The target is a phage head completion protein from Eubacteriales.

Target sequence: MYIINPGEFKHRFELQELKIGIDVDNIPTKQLTTILMAKCRVRNNVASNKELDNGERTAITKIITARYPKHLVDFDVEDANRYKVLYNNKTYEVISMSNIREENKYLQINIGVTE

Starting antibody Fv, with the heavy and light chains each numbered sequentially: VH: EVQLVESGGGLIQPGGSLRLSCVVSGFTVSNYFMSWIRQAPGKGLEWVSVIFTVGEAFYADSVKGRFTISRDSSQNTLYLQMNSLRAEDTAVYYCARLRFYFDAWGQGTLVTVSS VL: DIQMTQSPSPLSASVGDRVTITCQASQDIGDDLNWYQQKPGKAPKLLIHDASSLQAGVPSRFSGSGSGTDFTFTISSLQPEDIATYYCQQFDEEQTTFGGGTKVEIK

The two are predicted to dock like this:
């Protein structure tokens, strides 16, 4: 039995989604847009590389635990490809997410880089 | 250069309505969390409202049901619709950009609610 | 709802003095606390974020410390241009709360 301790949520992160925006010249451009600003716990992970069918390698390098974002109506925990994470001024791929114990209280976000 | 310019303030009788505008430049209004903060003459800062990038909005209890925050991305403008105005709504109203803290502010526009 | 209690208010000090302002939260907010300076007739300006992180371009005489419920803002050597009102602010993306403010005056 283990307990999620939100007192350990001391790091800031942004959850981002790629959306169509308009640049200064009024030209439609895909842009990463922050949809959540929150505190989290970060654990480093010893990466194990996973080769995808297209030859890319994706590895989990960090594990984020945060509060479940109840205010995000269109949030889909099963659709990791919609999202990226900004942490310490670096953008990470979201590899997977889970609603911890399906309780709508805490979210785990597994993040990494693609070679 | 990031700029925020508020307008639409003025003298209005109690029970009246007024719409504030905040024209922003240097960023796209819908890509950031945006807030209104007010300051009654000689008093401290009071947060009023926030609108998220996804369009969801939150309000201080003192203005719920009377004020509505909105934006128009095509005009790069944030709005505050104020209805059923009361004397205690008299304040300078600032628009501000929120990213864990308010990192950019306008100059403010004065709203006076008086008979 | 979190309440922020700021003290002292007002505060008078001499040029060169160390100035200390405190802010207390009604519940544990970790380090989700920011400090702003507001000069008369101007919009507020961020000085310190995350309780202790100095914003770029802010003089090093300004500092912040604390976590949980008790926070301290310090000006190590008060300068004439530091006459202003200082506000703490608890960050919550759905509802933000400001302290009541501390007006700093030169004696």
């Amino acid at each position: 039995m283990y307990i999620i301790n939100p007192g350990e949520f001391k790091h800031r992160f942004e959850l981002q989604e790629l959306k169509i925006g308009i640049d200064v010249d009024n030209i439609p451009t895909k842009q990463l847009t922050t949809i959540l600003m929150a505190k989290c716990r970060v654990r480093n992970n010893v990466a194990s590389n996973k080769e995808l069918d297209n030859g890319e390698r994706t590895a989990i390098t960090k594990i984020i635990t945060a509060r479940y974002p109840k205010h995000l109506v269109d949030f889909d925990v099963e659709d990791a490809n919609r999202y990226k994470v900004l942490y310490n001024n670096k953008t990470y791929e979201v590899i997977s997410m889970s609603n911890i114990r399906e309780e709508n209280k805490y979210l785990q976000i597994n993040i990494g880089v693609t070679e | 250069e990031v700029q925020l310019v508020e307008s639409g303030g003025g003298l209005i009788q109690p029970g009246g309505s007024l719409r504030l505008s905040c024209v922003v430049s240097g960023f796209t209004v819908s890509n950031y969390f945006m807030s209104w903060i007010r300051q009654a003459p000689g008093k401290g800062l009071e947060w009023v409202s926030v609108i998220f990038t996804v369009g969801e909005a939150f309000y201080a209890d003192s203005v719920k049901g009377r004020f509505t925050i909105s934006r128009d991305s095509s005009q790069n403008t944030l709005y505050l619709q104020m209805n059923s105005l009361r004397a205690e709504d008299t304040a300078v109203y600032y628009c501000a950009r929120l990213r864990f803290y308010f990192d950019a502010w306008g100059q403010g526009t004065l709203v006076t609610v008086s008979s | 709802d979190i309440q922020m209690t700021q003290s002292p208010s007002p505060l008078s000090a001499s040029v060169g003095d160390r100035v200390t302002i405190t802010c207390q939260a009604s519940q544990d907010i970790g380090d989700d606390l920011n400090w702003y300076q507001q000069k008369p007739g101007k919009a507020p300006k961020l000085l310190i974020h995350d309780a202790s992180s100095l914003q770029a371009g802010v003089p090093s005489r300004f500092s912040g410390s604390g976590s949980g419920t008790d926070f301290t803002f310090t000006i190590s050597s008060l300068q004439p241009e530091d006459i202003a009102t200082y506000y703490c602010q608890q960050f919550d993306e759905e509802q933000t709360t400001f302290g009541g403010g501390t007006k700093v005056e030169i004696k």

Every structure and binding effect described here comes from prediction, and none has been measured.

We begin with heavy T53K, which is predicted to impair binding severely. In the starting design, our incumbent, heavy Thr53 in CDR-H2 rests against the target's Thr33 and hydrogen-bonds to the backbone of its Thr34. The lysine variant cannot be placed with confidence, but a long, charged side chain seems a poor substitute for a short hydroxyl so close to a strand.

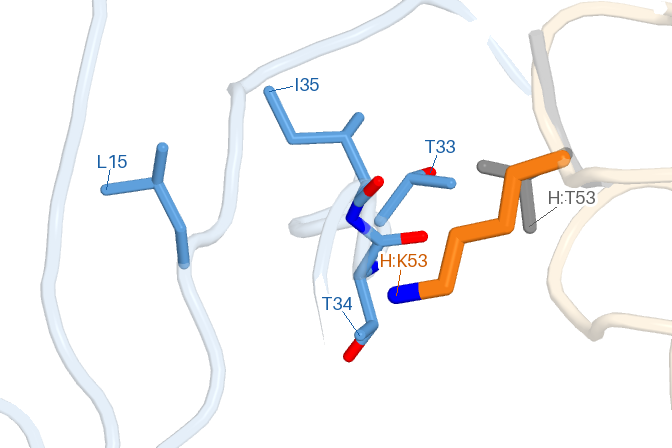
Heavy T53K laid onto the earlier pose near target Thr33, Thr34 and Ile35, with the old side chain gray, the new one orange and the target's residues blue. The close-ups each come from a single predicted structure, whose polar contacts are dashed; the description keeps to bonds found in a majority of the models.

Round two tries heavy F100S, and the result is a large predicted loss. Heavy Phe100, in CDR-H3, lies against the target's Arg12, Glu14, Met37 and Ala38, spanning two stretches of strand. We have no reliable pose for serine, though it is presumably too small and polar to cover that surface.

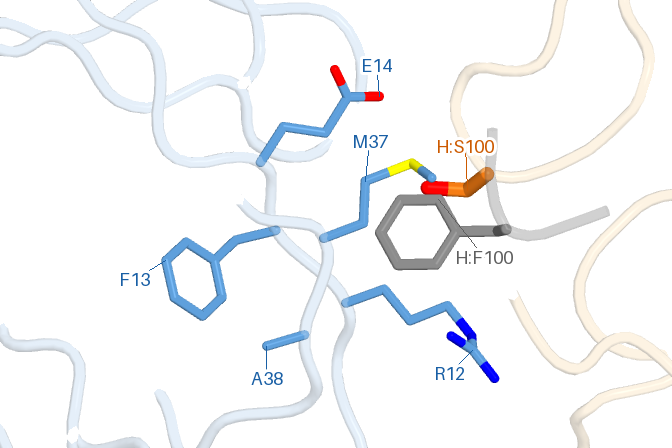
Heavy F100S with target Arg12, Glu14, Met37 and Ala38.

With heavy E56D, predicted binding is essentially unchanged. Heavy Glu56 in CDR-H2 leans on His71 in a target loop, while the shorter aspartate only grazes that histidine and neighboring Leu72. Light Glu93 meanwhile picks up contact with the target's Met37. Neither acid appears to contribute much here, and we keep the incumbent.

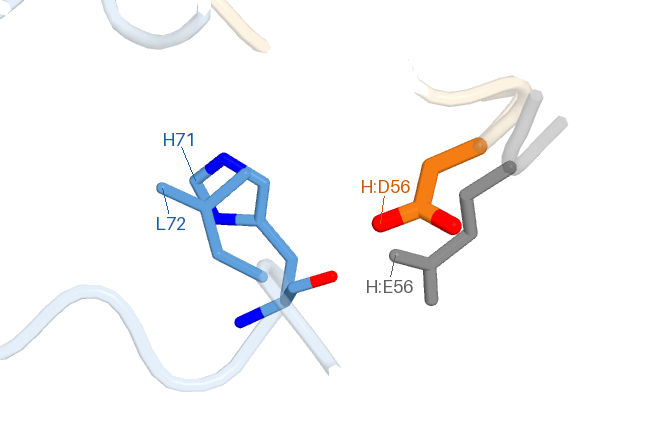
Heavy E56D beside target His71 and Leu72.

Next we pair heavy N31I with light F91L, and the pair comes out behind in the prediction. Heavy Asn31 in CDR-H1 only brushes the target's Gln31 and Thr33, and light Phe91 in CDR-L3 just reaches its Met37. Such faint contacts do not explain the loss, and the variant's pose is uncertain. We cannot say which mutation is responsible.

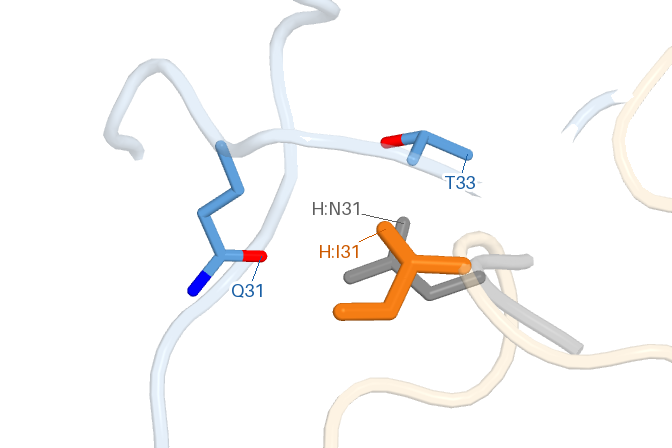
Heavy N31I near target Gln31 and Thr33.

Round five combines heavy F52L and heavy L98I, for a predicted loss. In the incumbent, heavy Phe52 sits against the target's His71, and heavy Leu98 against its Met37. Both replacements remain hydrophobic, but one gives up a flat ring and the other moves a branch toward the backbone. Either could spoil the fit, although no dependable pose emerges to show it.

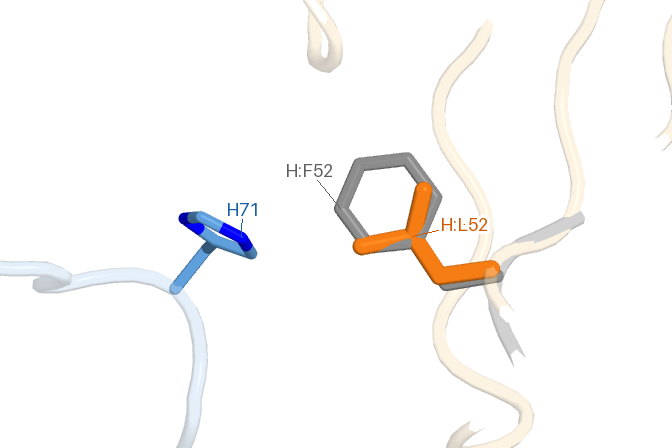
Heavy F52L next to target His71.

Heavy R99L together with heavy F100H falls far behind in the prediction. Heavy Arg99 forms a salt bridge with the target's Glu14 and lies along its Met37, beside the patch that heavy Phe100 covers. Leucine cannot make that bridge, and histidine offers a smaller, more polar ring. Both may matter, but the variant has no settled pose and the two effects cannot be separated.

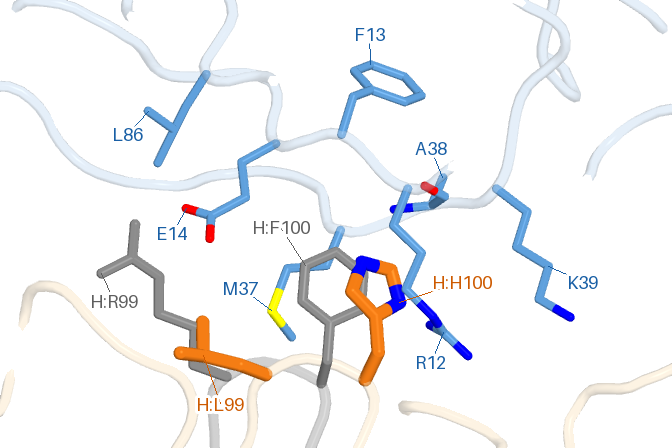
Heavy R99L and F100H with target Arg12, Glu14, Met37, Ala38 and Lys39.

Round seven, heavy T53V, is predicted to impair binding. Valine has nearly the shape of threonine, with a methyl in place of the hydroxyl, so it cannot offer a side-chain hydrogen bond to the backbone of the target's Thr34. Its placement is unresolved. Taken with the larger loss for lysine, this suggests that the position needs both compact size and a hydroxyl.

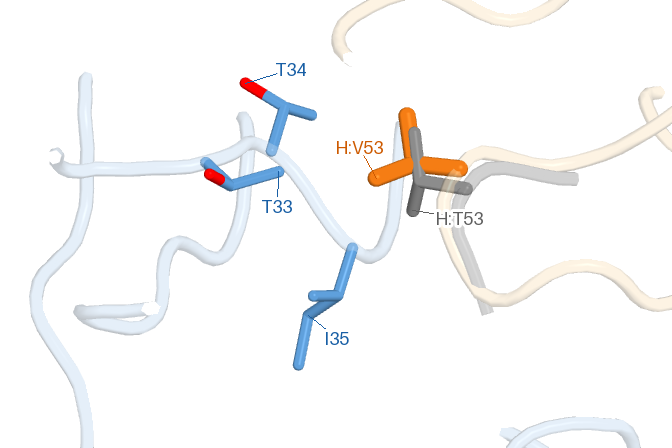
Heavy T53V alongside target Thr33, Thr34 and Ile35.

Now we take heavy F52S with heavy F100D, and get a large predicted loss. This removes two rings, one from the target's His71 and one from the patch around its Met37, and the complex can no longer be modelled reliably. Aspartate might also be repelled by the target's Glu14. Since changing heavy Phe100 alone can be this costly, we learn little about heavy Phe52.

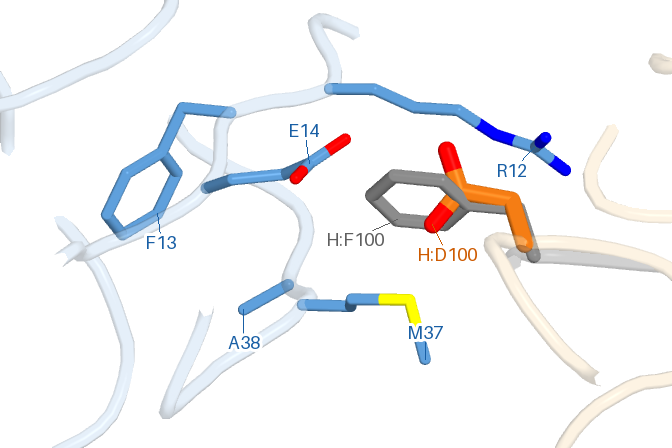
Heavy F100D laid onto the earlier pose, with target Arg12, Glu14, Met37 and Ala38.

In round nine, heavy F100G is predicted to impair binding sharply. Glycine leaves no side chain to meet the target's Arg12, Glu14, Met37 and Ala38, and it may loosen CDR-H3 as well. The pose is again uncertain, but the agreement with serine points to the missing ring as the likely cause.

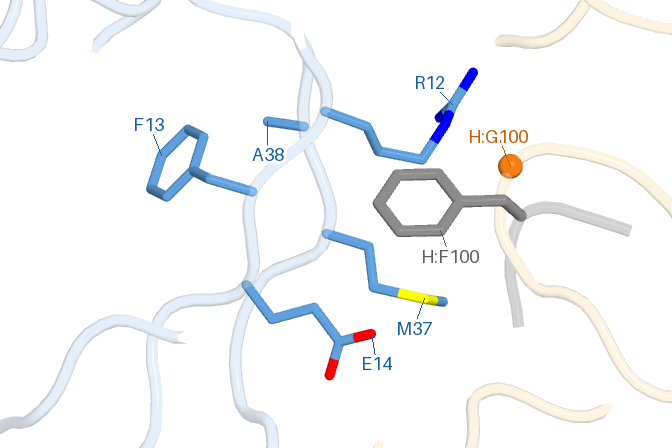
Heavy F100G facing target Arg12, Glu14, Met37 and Ala38.

Heavy N31S, on its own, comes out behind in the prediction. The asparagine's marginal contact with the target's Gln31 and Thr33 hardly accounts for this, and serine yields no trustworthy pose. Both variants that remove this amide do worse, so perhaps it supports the loop or provides polar reach that is easy to overlook.

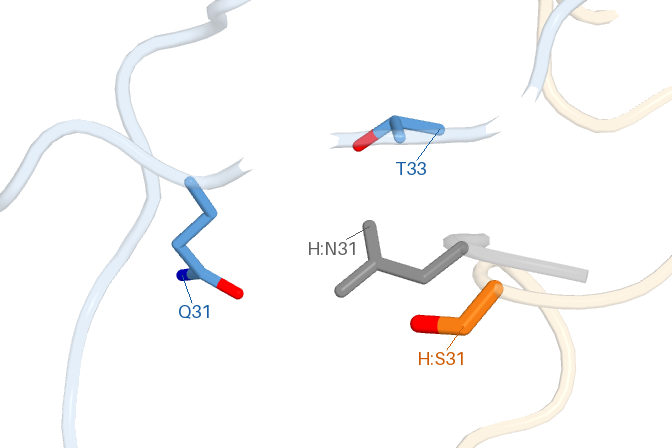
Heavy N31S near target Gln31 and Thr33.

Round eleven brings light N34R and a predicted loss. Light Asn34, in CDR-L1, sits at the very edge of contact with the target's Arg12. A second arginine there could crowd the site and repel the first, though without a firm pose that remains an inference. The starting design is still the incumbent.

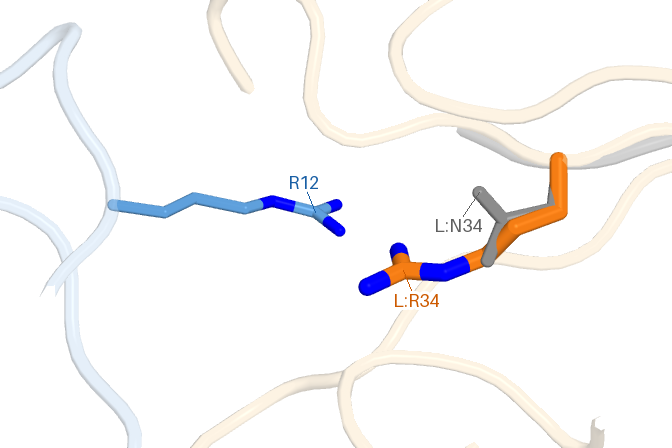
Light N34R laid onto the earlier pose beside target Arg12.

Heavy Y101E is predicted to improve binding. Heavy Tyr101 in CDR-H3 scarcely meets the target's Arg12, whereas glutamate forms a salt bridge with it. Elsewhere, light Glu93 settles against the target's Leu36 and Met37, and light Asp32 loses its packing against the target's Lys39. The likely benefit is that an underused ring becomes a complementary charge. This variant is our new incumbent.

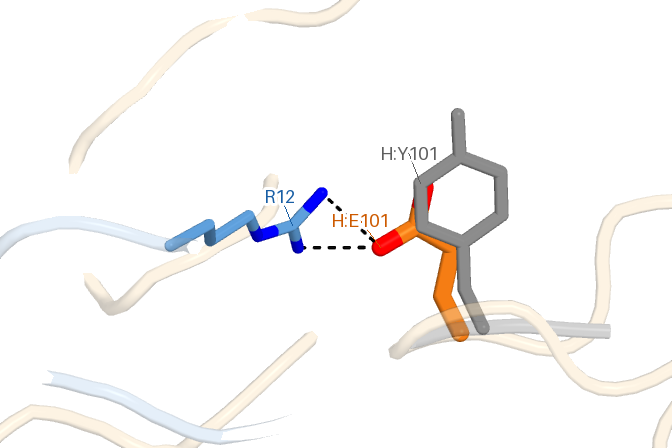
Heavy Y101E with target Arg12.

On that background we try heavy V54R, which comes out ahead in the prediction. Heavy Val54 in CDR-H2 touches the target's Ile35. Arginine preserves that contact and reaches on to form a salt bridge with the target's Glu17. It also comes close to the target's Arg82, but the new bridge apparently outweighs any repulsion. We carry it forward with heavy Y101E.

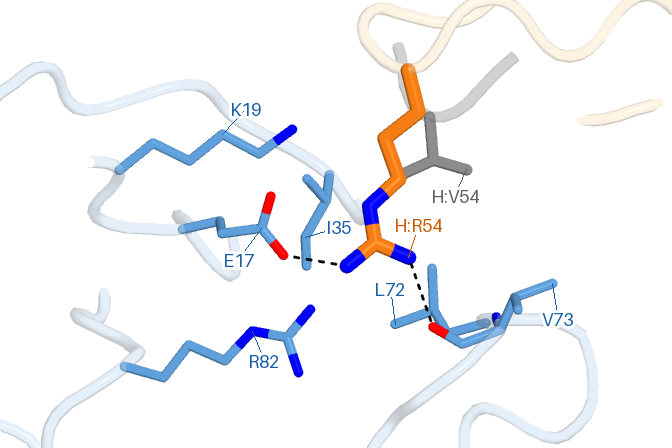
Heavy V54R among target Glu17, Ile35 and Arg82.

Round fourteen joins heavy E56Q with light E94T, for a predicted gain. In the incumbent, both glutamates merely skim the target's His71. Heavy Gln56 now hydrogen-bonds to the backbone of the target's His71 and Val73 and nestles against that valine, while light Thr94 in CDR-L3 rests on the histidine. An amide can donate hydrogen bonds where a carboxylate cannot, which may explain why glutamine engages this loop more closely than either acid.

The surroundings adjust too. Heavy Phe52 reaches the target's Leu72, heavy Arg54 hydrogen-bonds to the backbone of its Asp74, and the backbone of heavy Ser30 bonds to its Lys19, while light Glu93 gives up packing against its Met37. The credit belongs to the pair of mutations, and both enter the incumbent.

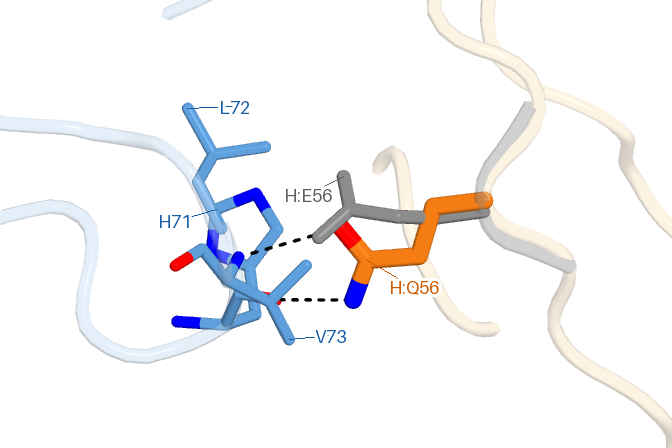
Heavy E56Q with target His71, Leu72 and Val73, the old binder laid onto the new pose.

Light S53T leaves the prediction about level. Neither serine nor threonine at this CDR-L2 position keeps up any contact with the target, so the extra methyl presumably has nothing to act on. The incumbent stays.

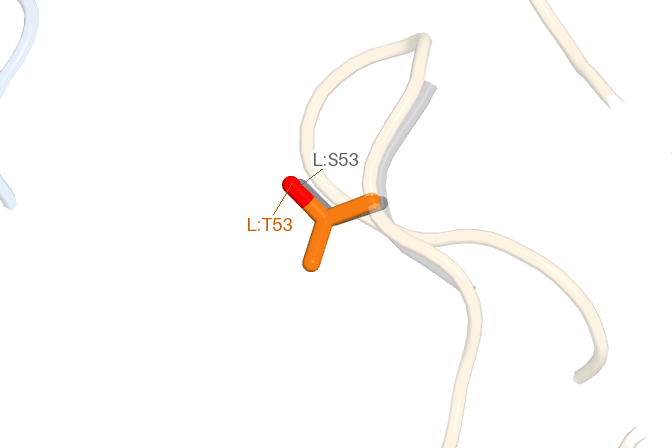
Light S53T, with no target residue close enough to be drawn.

In round sixteen, heavy F100K is predicted to impair binding greatly. Where the ring covers the target's Arg12, Glu14, Met37 and Ala38, lysine only glances off the arginine and methionine, and the antibody shifts. Heavy Glu1, Thr28 and Asn31 gain hydrogen bonds to the target's backbone at Val24, Ile22 and Ile20, respectively, and heavy Arg71 no longer has a like-charge contact with the target's Lys19. But heavy Phe52 leaves the target's Leu72, and heavy Gln56 loses its bond to the target's Val73. As with the other replacements, the broad nonpolar face seems to be what is missing, so heavy Phe100 stays.

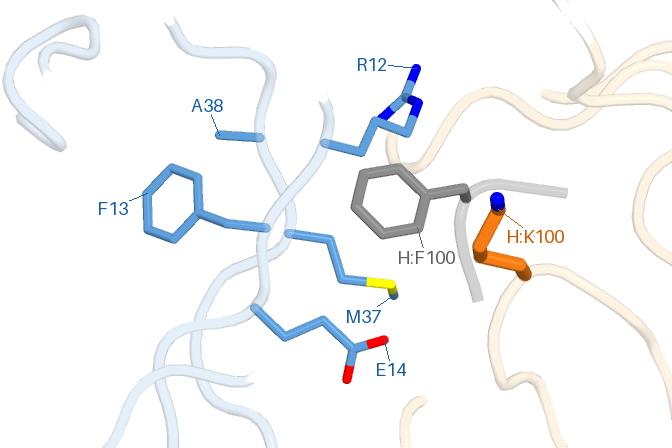
Heavy F100K with target Arg12, Glu14, Met37 and Ala38.

The best design overall is therefore the one from round fourteen, carrying heavy V54R, E56Q and Y101E and light E94T. Its interface is modelled with confidence, and it comes out far ahead of the start in the prediction.

Final sequence: VH: EVQLVESGGGLIQPGGSLRLSCVVSGFTVSNYFMSWIRQAPGKGLEWVSVIFTRGQAFYADSVKGRFTISRDSSQNTLYLQMNSLRAEDTAVYYCARLRFEFDAWGQGTLVTVSS VL: DIQMTQSPSPLSASVGDRVTITCQASQDIGDDLNWYQQKPGKAPKLLIHDASSLQAGVPSRFSGSGSGTDFTFTISSLQPEDIATYYCQQFDETQTTFGGGTKVEIK

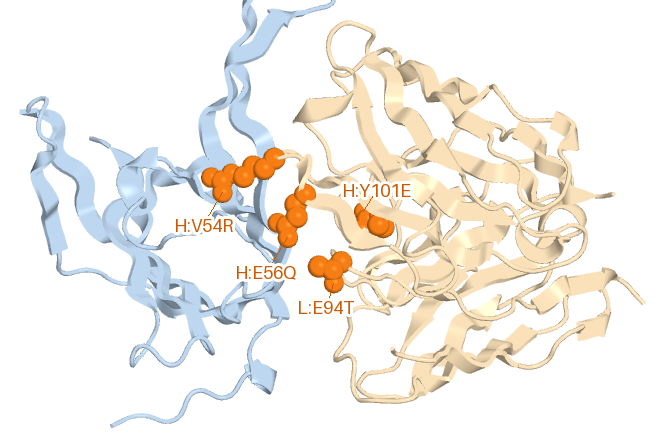
The whole final complex, with the target pale blue, the binder pale orange and the side chains that differ from the start as orange spheres.

So what does this target want from a binder? The predictions favor nonpolar cover over its strands around Ile35, Met37 and Ala38. The clearest requirement is phenylalanine at heavy 100, accompanied in the model by heavy Phe33, heavy Leu98 and light Phe91. Around that core they favor matched charges: heavy Glu101 and light Asp50 for the target's Arg12, light Asp31, Asp32 and Asp50 for its Lys39, heavy Arg99 for its Glu14, and heavy Arg54 for its Glu17.

They also favor well-sized polar groups: threonine at heavy 53 for the target's Thr34 backbone, and asparagine at heavy 31, which in the final model hydrogen-bonds to the target's Gln31. At the target's loop from His71 to Asp74, they prefer neutral heavy Gln56 and light Thr94, tested only together, with heavy Phe52 alongside.

What the predictions advise against is a small, polar or charged replacement for heavy Phe100, losing the hydroxyl at heavy 53 or the amide at heavy 31, and putting arginine at light 34, next to the target's Arg12. The room for predicted improvement lies where a side chain is already near the target and a replacement can reach an opposite charge or an available stretch of backbone.